# Mutating an antibody Fv against a HicB-like antitoxin

Our target was a bacterial HicB-like antitoxin domain-containing protein.

Target sequence: MRTIVIVIERAGKNYSAYAPELPGCIATGSTAAEAEANMRKAVELHLEGMAEDGILTDKTSEVMIRRINVAAR

Starting Fv, with each chain numbered sequentially: VH: QVQLVQSGGEVKKPGASVKVSCKASGYSFISQIISWVRQAPGQGLEWMGWINPYNGRTNYEQKFQGRVTMTTDTSTGTAYMELRSLTSDDTAVYYCARGGQFVVSSDGLYSTFVWGQGTTVTVSS VL: DIQLTQSPDSLAVSLGERATINCKSSQSLYHRSLKVNELAWYQQKPGQPPKLLIYWASTRDSGVPDRFSGSGSGTDFTLTISSLQAEDVAVYYCQQYSGRTETFGGGTKVDIK

Co-folded model of the target and the binder:
């Protein structure tokens, strides 16, 4: 099992997803849940291709995500 | 709308350096690599290298290794290509391009490609 | 790295006739898990950046006329213009984006006979 960080953001009336660790791996959907489901498919295809090419490792990237609250003017 | 807008043309003397900028908008800048491609007058397209804006990693074509530096500024969404020790052989139009995406949508699979408008660099005595 | 060889270097075709351009790769461009060939075709007119025509060897980009088609798999690829129009006079390039690098074919100049 591998952990990949994804980002889902609103894009007009739809949603877009990407993975910073996997350049060019993109998904869209009409809801955030749909975009996430499509992104899971996209990530699985990319990781399968990396395994077939012999460049996939078991190591998880040390990516840390934090939400912080700050004052804004 | 996805755009790559490049800095204006430049005239340089041999031995100088040039730094071309490429401002990206309309997409998440760190989601894909930026490639640099040049084209000398009357010649074909020549890949120079790429940079990954997420982690700063680069891959340069061997011909340019040691003369080129590619960087990004993620706060402005801007990629840069600096070419040093210019000669007249470096006279060309320089393009930035976002690498093709693999997009999964509910309507199917597709790809997108984006090119900047080009920056003319002229190296003359 | 992967070498791309385009042929011919130039060709002249009568209006309304078929133009055929070949691109041969030194290595397979087929991605087994994504099930696509990572080859693109571009059109370039003087003073303009390259314009994408075909990606994944055979998928037309949005807005590209039906007379442009791509075919082939693995190492051998073809761009076909089924009925050449005056506005199709340009230089055409293939590009691979399958390896750690990107490479372009040498280009094919298409003119009206």
């Amino acid at each position: 099992m591998r952990t990949i960080v994804i980002v889902i953001e609103r894009a007009g009336k739809n949603y877009s997803a990407y993975a910073p660790e996997l350049p060019g791996c993109i998904a869209t959907g009409s809801t955030a849940a749909e975009a996430e489901a499509n992104m899971r498919k996209a990530v699985e295809l990319h990781l399968e291709g990396m395994a077939e090419d012999g460049i996939l490792t078991d190591k998880t990237s040390e990516v840390m995500i934090r939400r912080i609250n700050v004052a804004a003017r | 709308q996805v755009q790559l807008v490049q800095s204006g043309g430049e005239v340089k003397k041999p031995g100088a350096s040039v730094k071309v900028s490429c401002k990206a908008s309309g997409y998440s800048f760190i989601s894909q690599i930026i490639s640099w491609v040049r084209q000398a007058p009357g010649q074909g397209l020549e890949w120079m290298g790429w940079i990954n804006p997420y982690n700063g990693r680069t891959n340069y074509e061997q011909k340019f290794q040691g003369r080129v530096t590619m960087t990004t500024d993620t706060s402005t969404g801007t990629a840069y290509m600096e070419l040093r020790s210019l000669t007249s052989d470096d006279t060309a139009v320089y393009y930035c391009a976002r690498g093709g995406q693999f997009v999964v949508s509910s309507d199917g699979l597709y790809s997108t490609f984006v090119w900047g408008q080009g920056t003319t660099v002229t190296v003359s005595s | 790295d992967i070498q791309l060889t385009q042929s011919p270097d130039s060709l002249a075709v009568s209006l309304g006739e078929r133009a055929t351009i070949n691109c041969k790769s030194s290595q397979s461009l087929y991605h087994r898990s994504l099930k696509v060939n990572e080859l693109a075709w571009y059109q370039q007119k003087p003073g303009q950046p390259p314009k994408l025509l075909i990606y994944w060897a055979s998928t037309r980009d949005s807005g590209v006329p039906d007379r442009f088609s791509g075919s082939g798999s693995g190492t051998d690829f073809t761009l076909t213009i089924s009925s050449l129009q005056a506005e199709d006079v340009a230089v055409y390039y293939c590009q691979q984006y399958s390896g750690r690098t990107e490479t372009f074919g040498g280009g094919t100049k298409v003119d009206i006979k």

Every structure and outcome here came from prediction, with no affinity ever measured.

## VH F102L and VL G99R

We began with two mutations together. VH F102, in CDR-H3, made backbone hydrogen bonds with target G24 and I26 and packed against L45 and H46. VL G99, in CDR-L3, had no steady contact.

Predicted binding increased, and this mutant became the parent sequence. The leucine kept the backbone bonds and the packing on target L45 but left H46, while the arginine only grazed D53. Nearby, VL R32 gained contacts with target E52. Leucine may have suited the hydrophobic site, or arginine the acidic surroundings, but we could not separate the two.

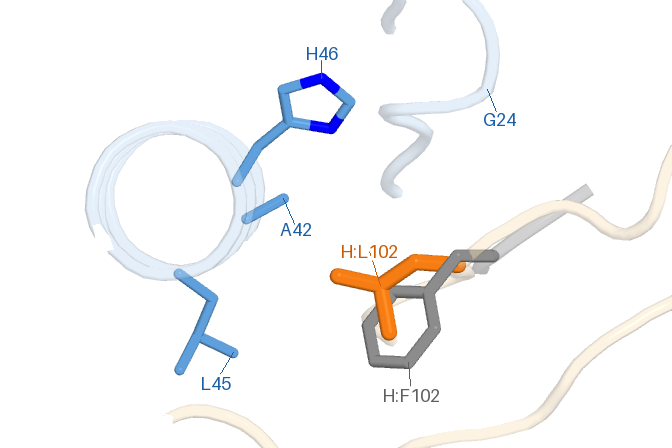
VH F102L beside target G24, A42, L45 and H46, with the old side chain gray, the new one orange and target residues blue. Here and below, any dashes link polar atoms that lie close in one sampled model; only those that persist from model to model count as bonds in the text.

## VH I33Y and VH N52D

Next, VH I33 in CDR-H1 rested on target P23, which VH N52 in CDR-H2 only brushed.

With both mutated, the modelled interface was plausibly more stable, and we carried both into the parent sequence. The new residues met P23 much as the old ones had, and VH V104 gained packing on target K41. Aromatic rings often sit well against proline, but the contacts left this gain largely unexplained.

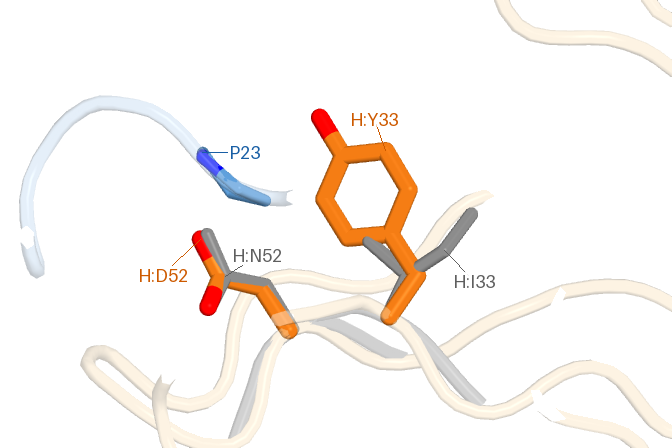
VH I33Y and VH N52D around target P23.

## VH S106D

In CDR-H3, VH S106 hydrogen-bonded to E34 and N38 on a target helix.

The model said aspartate greatly weakened the interface, so the serine stayed. Aspartate kept the bond to target N38 and added one to the backbone of target S30, but it put a negative charge beside E34. Trading a hydrogen bond for repulsion was the likely cost.

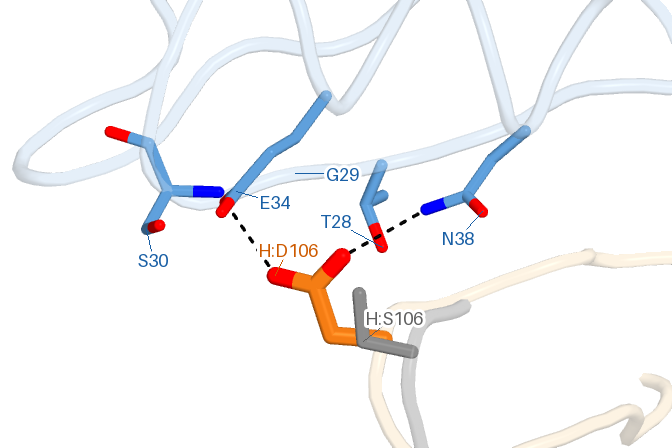
VH S106D among target T28, G29, S30, E34 and N38.

## VH S28R and VH Y54P

VH S28, in CDR-H1, hydrogen-bonded to target E9 and packed on Y18. VH Y54, in CDR-H2, lay against target P20 and E21.

Computed binding fell sharply, and we kept neither mutation. The arginine packed on target E9 and Y18 but hydrogen-bonded only to Y18. Proline scarcely reached P20, and VH I30, Q32 and Y33 all lost contacts with the same target loop. That loop had probably lost support, though either mutation could have contributed.

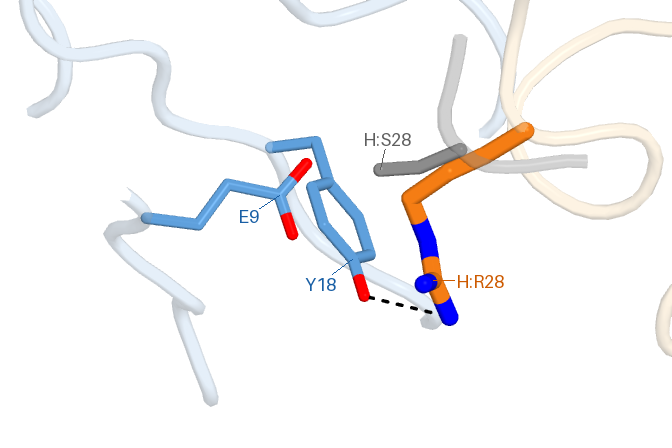
VH S28R next to target E9 and Y18.

## VH Y54P and VH L102Y

Here Y54P again replaced the ring covering target P20 and E21. Its partner mutation replaced VH L102, which bonded through its backbone to target G24 and I26 and packed on L45.

The predicted interface was far less stable, so the parent sequence stood. Proline made no steady contact. The new tyrosine hydrogen-bonded to target H46 but lost the backbone pairing and the L45 contact. Phenylalanine had preserved that pairing, so the hydroxyl may have been the difficulty, although the proline clouded the comparison.

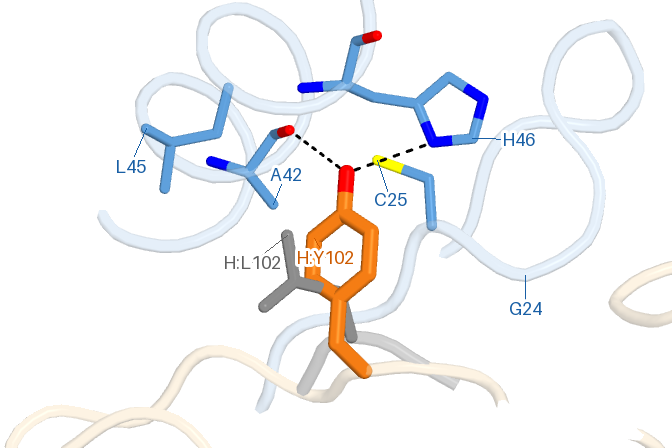
VH L102Y near target G24, C25, A42, L45 and H46.

## VH Q32S

Back in CDR-H1, VH Q32 packed against target G24.

The model said serine left the interface about as strong, and we retained glutamine. Serine only skimmed target P23 and G24, and VH Q101 lost its packing on G24. Apparently these contacts contributed little.

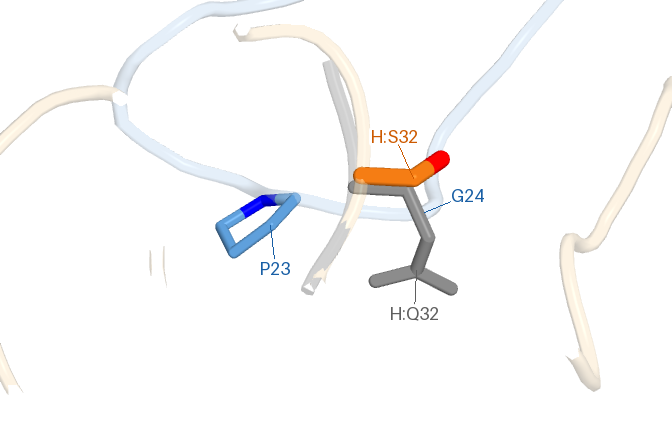
VH Q32S beside target P23 and G24.

## VH Y54R and VL L34E

This mutant changed VH Y54, on target P20 and E21, and VL L34, a CDR-L1 residue packed on target L45.

Predicted binding dropped steeply, and both mutations were discarded. Yet the arginine hydrogen-bonded to the backbone of target P20 and E21 and packed on both, as well as P23. VL R99 even gained a salt bridge to target D53. However, the glutamate hardly reached L45, VH S28 lost its bond to target E9, and VH I30 left P20. Placing a charge at a hydrophobic patch may have outweighed the gains, though neither mutation was tested alone.

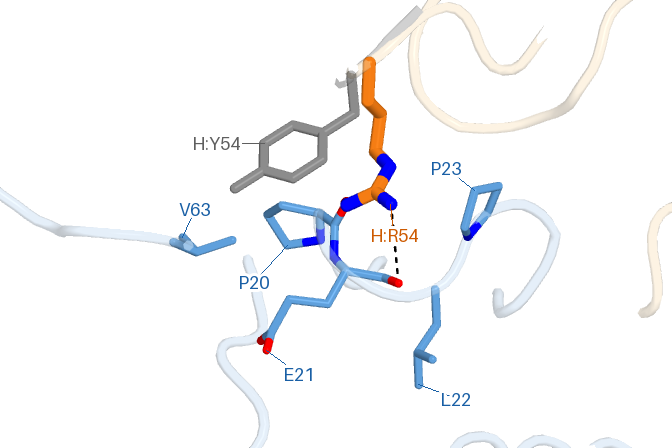
VH Y54R with target P20, E21, L22, P23 and V63.

## VL S33K

In CDR-L1, VL S33 packed on target E48 and hydrogen-bonded to E52 through both its backbone and its side chain.

With lysine, the modelled interface was plausibly less stable, so we kept serine. Lysine retained only the E48 packing and formed no salt bridge. The short hydroxyl probably offered a geometry that a long, charged side chain could not reproduce.

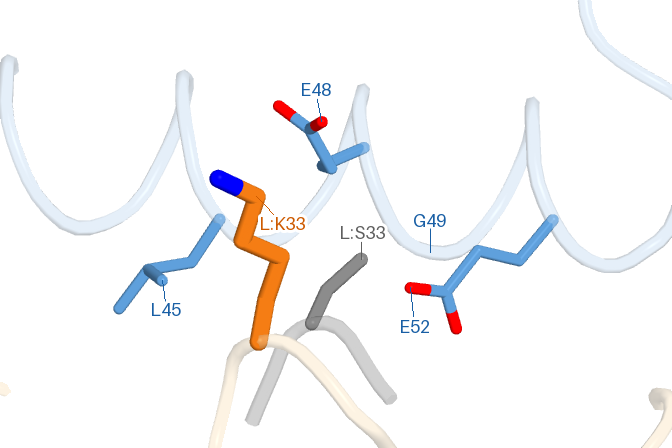
VL S33K facing target L45, E48, G49 and E52.

## VH Q101P

VH Q101 packed on target G24 and I26, just before the stretch of CDR-H3 that paired with a target strand.

The model said proline weakened the interface severely, and the parent sequence was unchanged. The mutant could not be placed on the target with confidence, so we had no contacts to read. Proline restricts the backbone and lacks an amide hydrogen, which may have disrupted the shape needed for pairing.

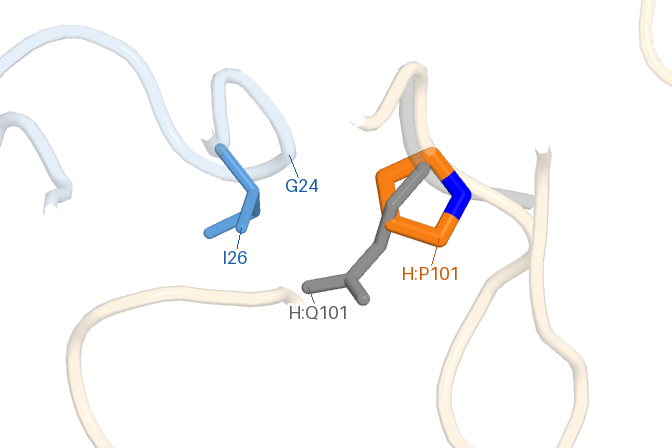
VH Q101P by target G24 and I26.

## VL H31K

In CDR-L1, VL H31 made only glancing contact with target G49 and E52.

Computed binding rose with lysine, and this mutant became the parent sequence. Lysine packed on both residues and formed a salt bridge with target D53, while VH L109 gained packing on target L45. Here, length and positive charge seemed well matched to the acidic end of the helix.

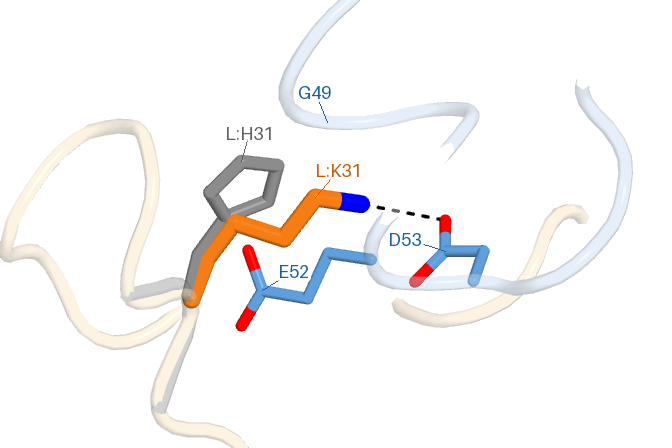
VL H31K against target G49, E52 and D53.

## VH V103M and VL R100K

VH V103, in CDR-H3, packed on target I26, and VL R100, in CDR-L3, on target I55.

The double mutant's predicted interface was less stable, so we set it aside. Both replacements kept their partners, but VH Q101, V104 and L109 lost packing on target I26, K41 and L45, respectively. VL E38 also came close to the like charge of target D53. Valine favors an extended backbone, so methionine may have unsettled CDR-H3, though its effect was not isolated.

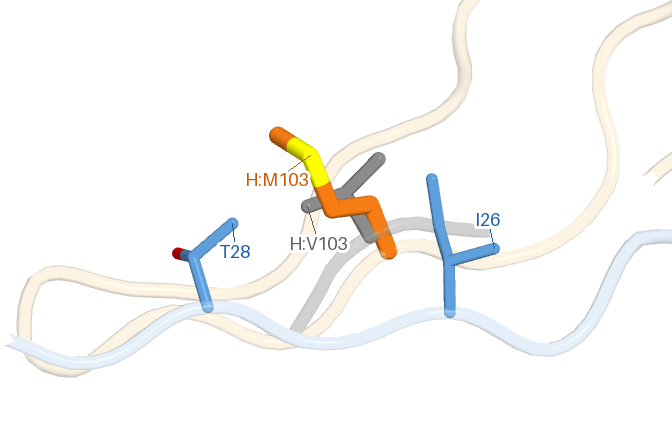
VH V103M near target I26 and T28.

## VH S31N and VH S106D

VH S31, in CDR-H1, packed on target Y18 and shared a backbone hydrogen bond with G24. We saw it mutated alongside VH S106, the hydrogen-bond partner of target E34 and N38.

The model said the pair weakened the interface, and both serines stayed. Asparagine kept the old contacts and added target I26, but VH S28 lost its bond to target E9. Aspartate again sat near E34, making repulsion the likeliest explanation. The loss was milder than with S106D alone, but the parent sequence had changed, so we could not credit asparagine.

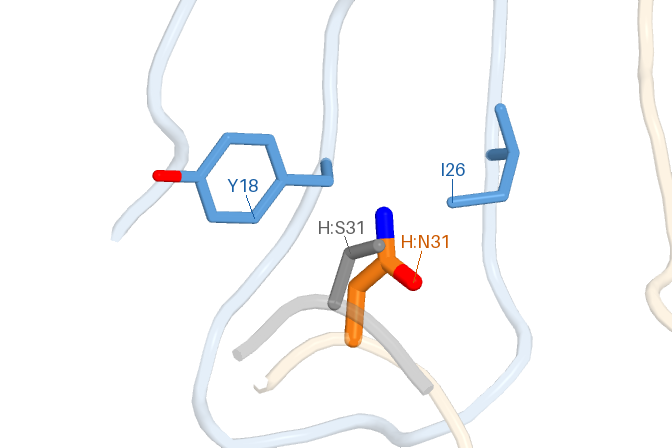
VH S31N beside target Y18 and I26.

## VL R32H

In CDR-L1, VL R32 held target E52 through a backbone hydrogen bond, packing and a salt bridge.

Predicted binding was essentially unchanged with histidine, and arginine remained. Histidine lost the salt bridge but kept the other contacts, suggesting that this charge pair added little.

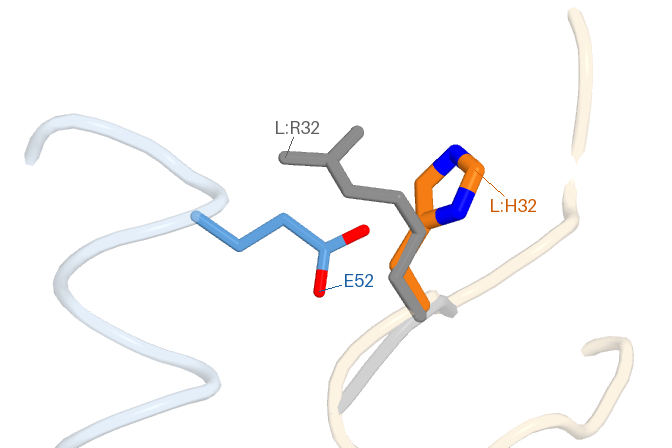
VL R32H next to target E52.

## VL R100S

We returned to VL R100, which packed on target I55.

With serine, the modelled interface was plausibly as stable as before, and the parent sequence stood. Serine made no steady contact, so the I55 packing seemed dispensable. That also pointed toward V103M as the cause of the earlier loss with R100K.

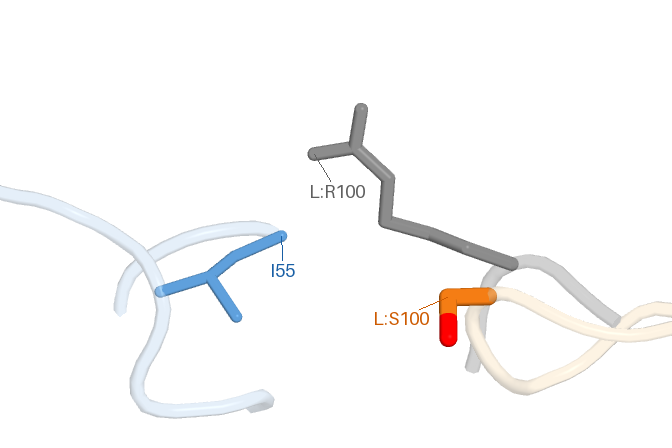
VL R100S near target I55.

## VH Y54I

This time VH Y54, lying across target P20 and E21, was mutated alone.

The model said isoleucine weakened the interface, so we kept tyrosine. Isoleucine packed on P20 but lost E21. The broad ring probably covered this loop better, consistent with the losses in the mutants carrying proline or arginine here.

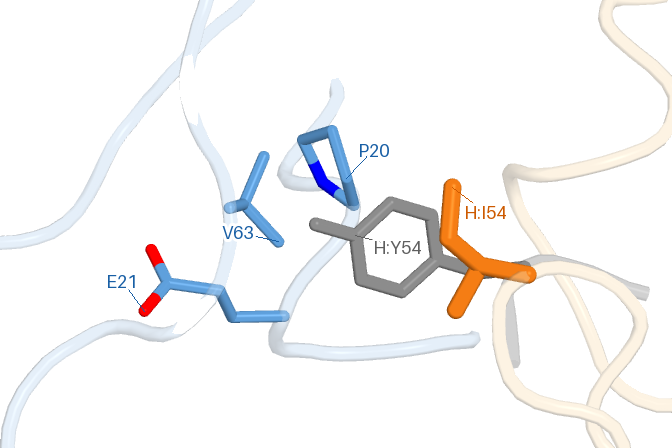
VH Y54I with target P20, E21 and V63.

## What this target wanted from a binder

The best design carried VH I33Y, N52D and F102L with VL H31K and G99R. Its interface was predicted with confidence and was computed to be far better than the starting one.

Final Fv: VH: QVQLVQSGGEVKKPGASVKVSCKASGYSFISQYISWVRQAPGQGLEWMGWIDPYNGRTNYEQKFQGRVTMTTDTSTGTAYMELRSLTSDDTAVYYCARGGQLVVSSDGLYSTFVWGQGTTVTVSS VL: DIQLTQSPDSLAVSLGERATINCKSSQSLYKRSLKVNELAWYQQKPGQPPKLLIYWASTRDSGVPDRFSGSGSGTDFTLTISSLQAEDVAVYYCQQYSRRTETFGGGTKVDIK

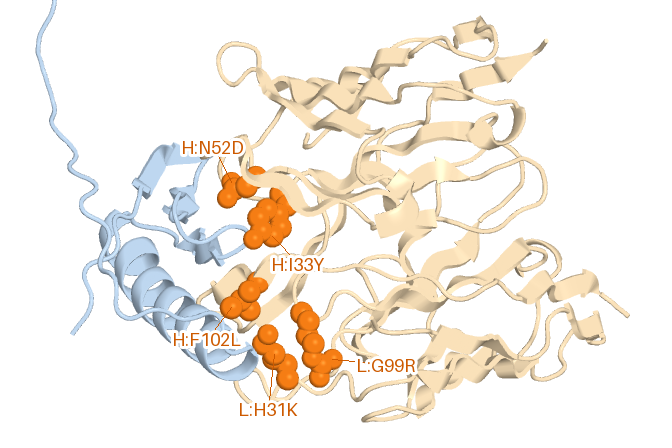
The whole final complex, with the target pale blue, the binder pale orange and side chains that differ from the start as orange spheres.

The predictions favored a CDR-H3 whose backbone, at VH L102 and V104, paired with target G24, I26 and T28. Compact hydrophobic side chains at VH 102 to 104 suited the surface around target I26, A42 and L45, with VL L34 and VH L109 also covering L45.

Around that core, they favored tyrosine at VH 54 over the target's P20 loop, and serines at VH 106 and VL 33 to hydrogen-bond with target glutamates. Positive charge helped at VL 31, where lysine reached target D53, but it did not help everywhere along that acidic helix. VH 32, VL 32 and VL 100 tolerated the smaller residues tried.

The predictions argued against proline at VH 101, negative charge beside target E34 and lysine at VL 33. Less certainly, since they came in pairs, they also disfavored tyrosine at VH 102, methionine at VH 103 and glutamate against target L45.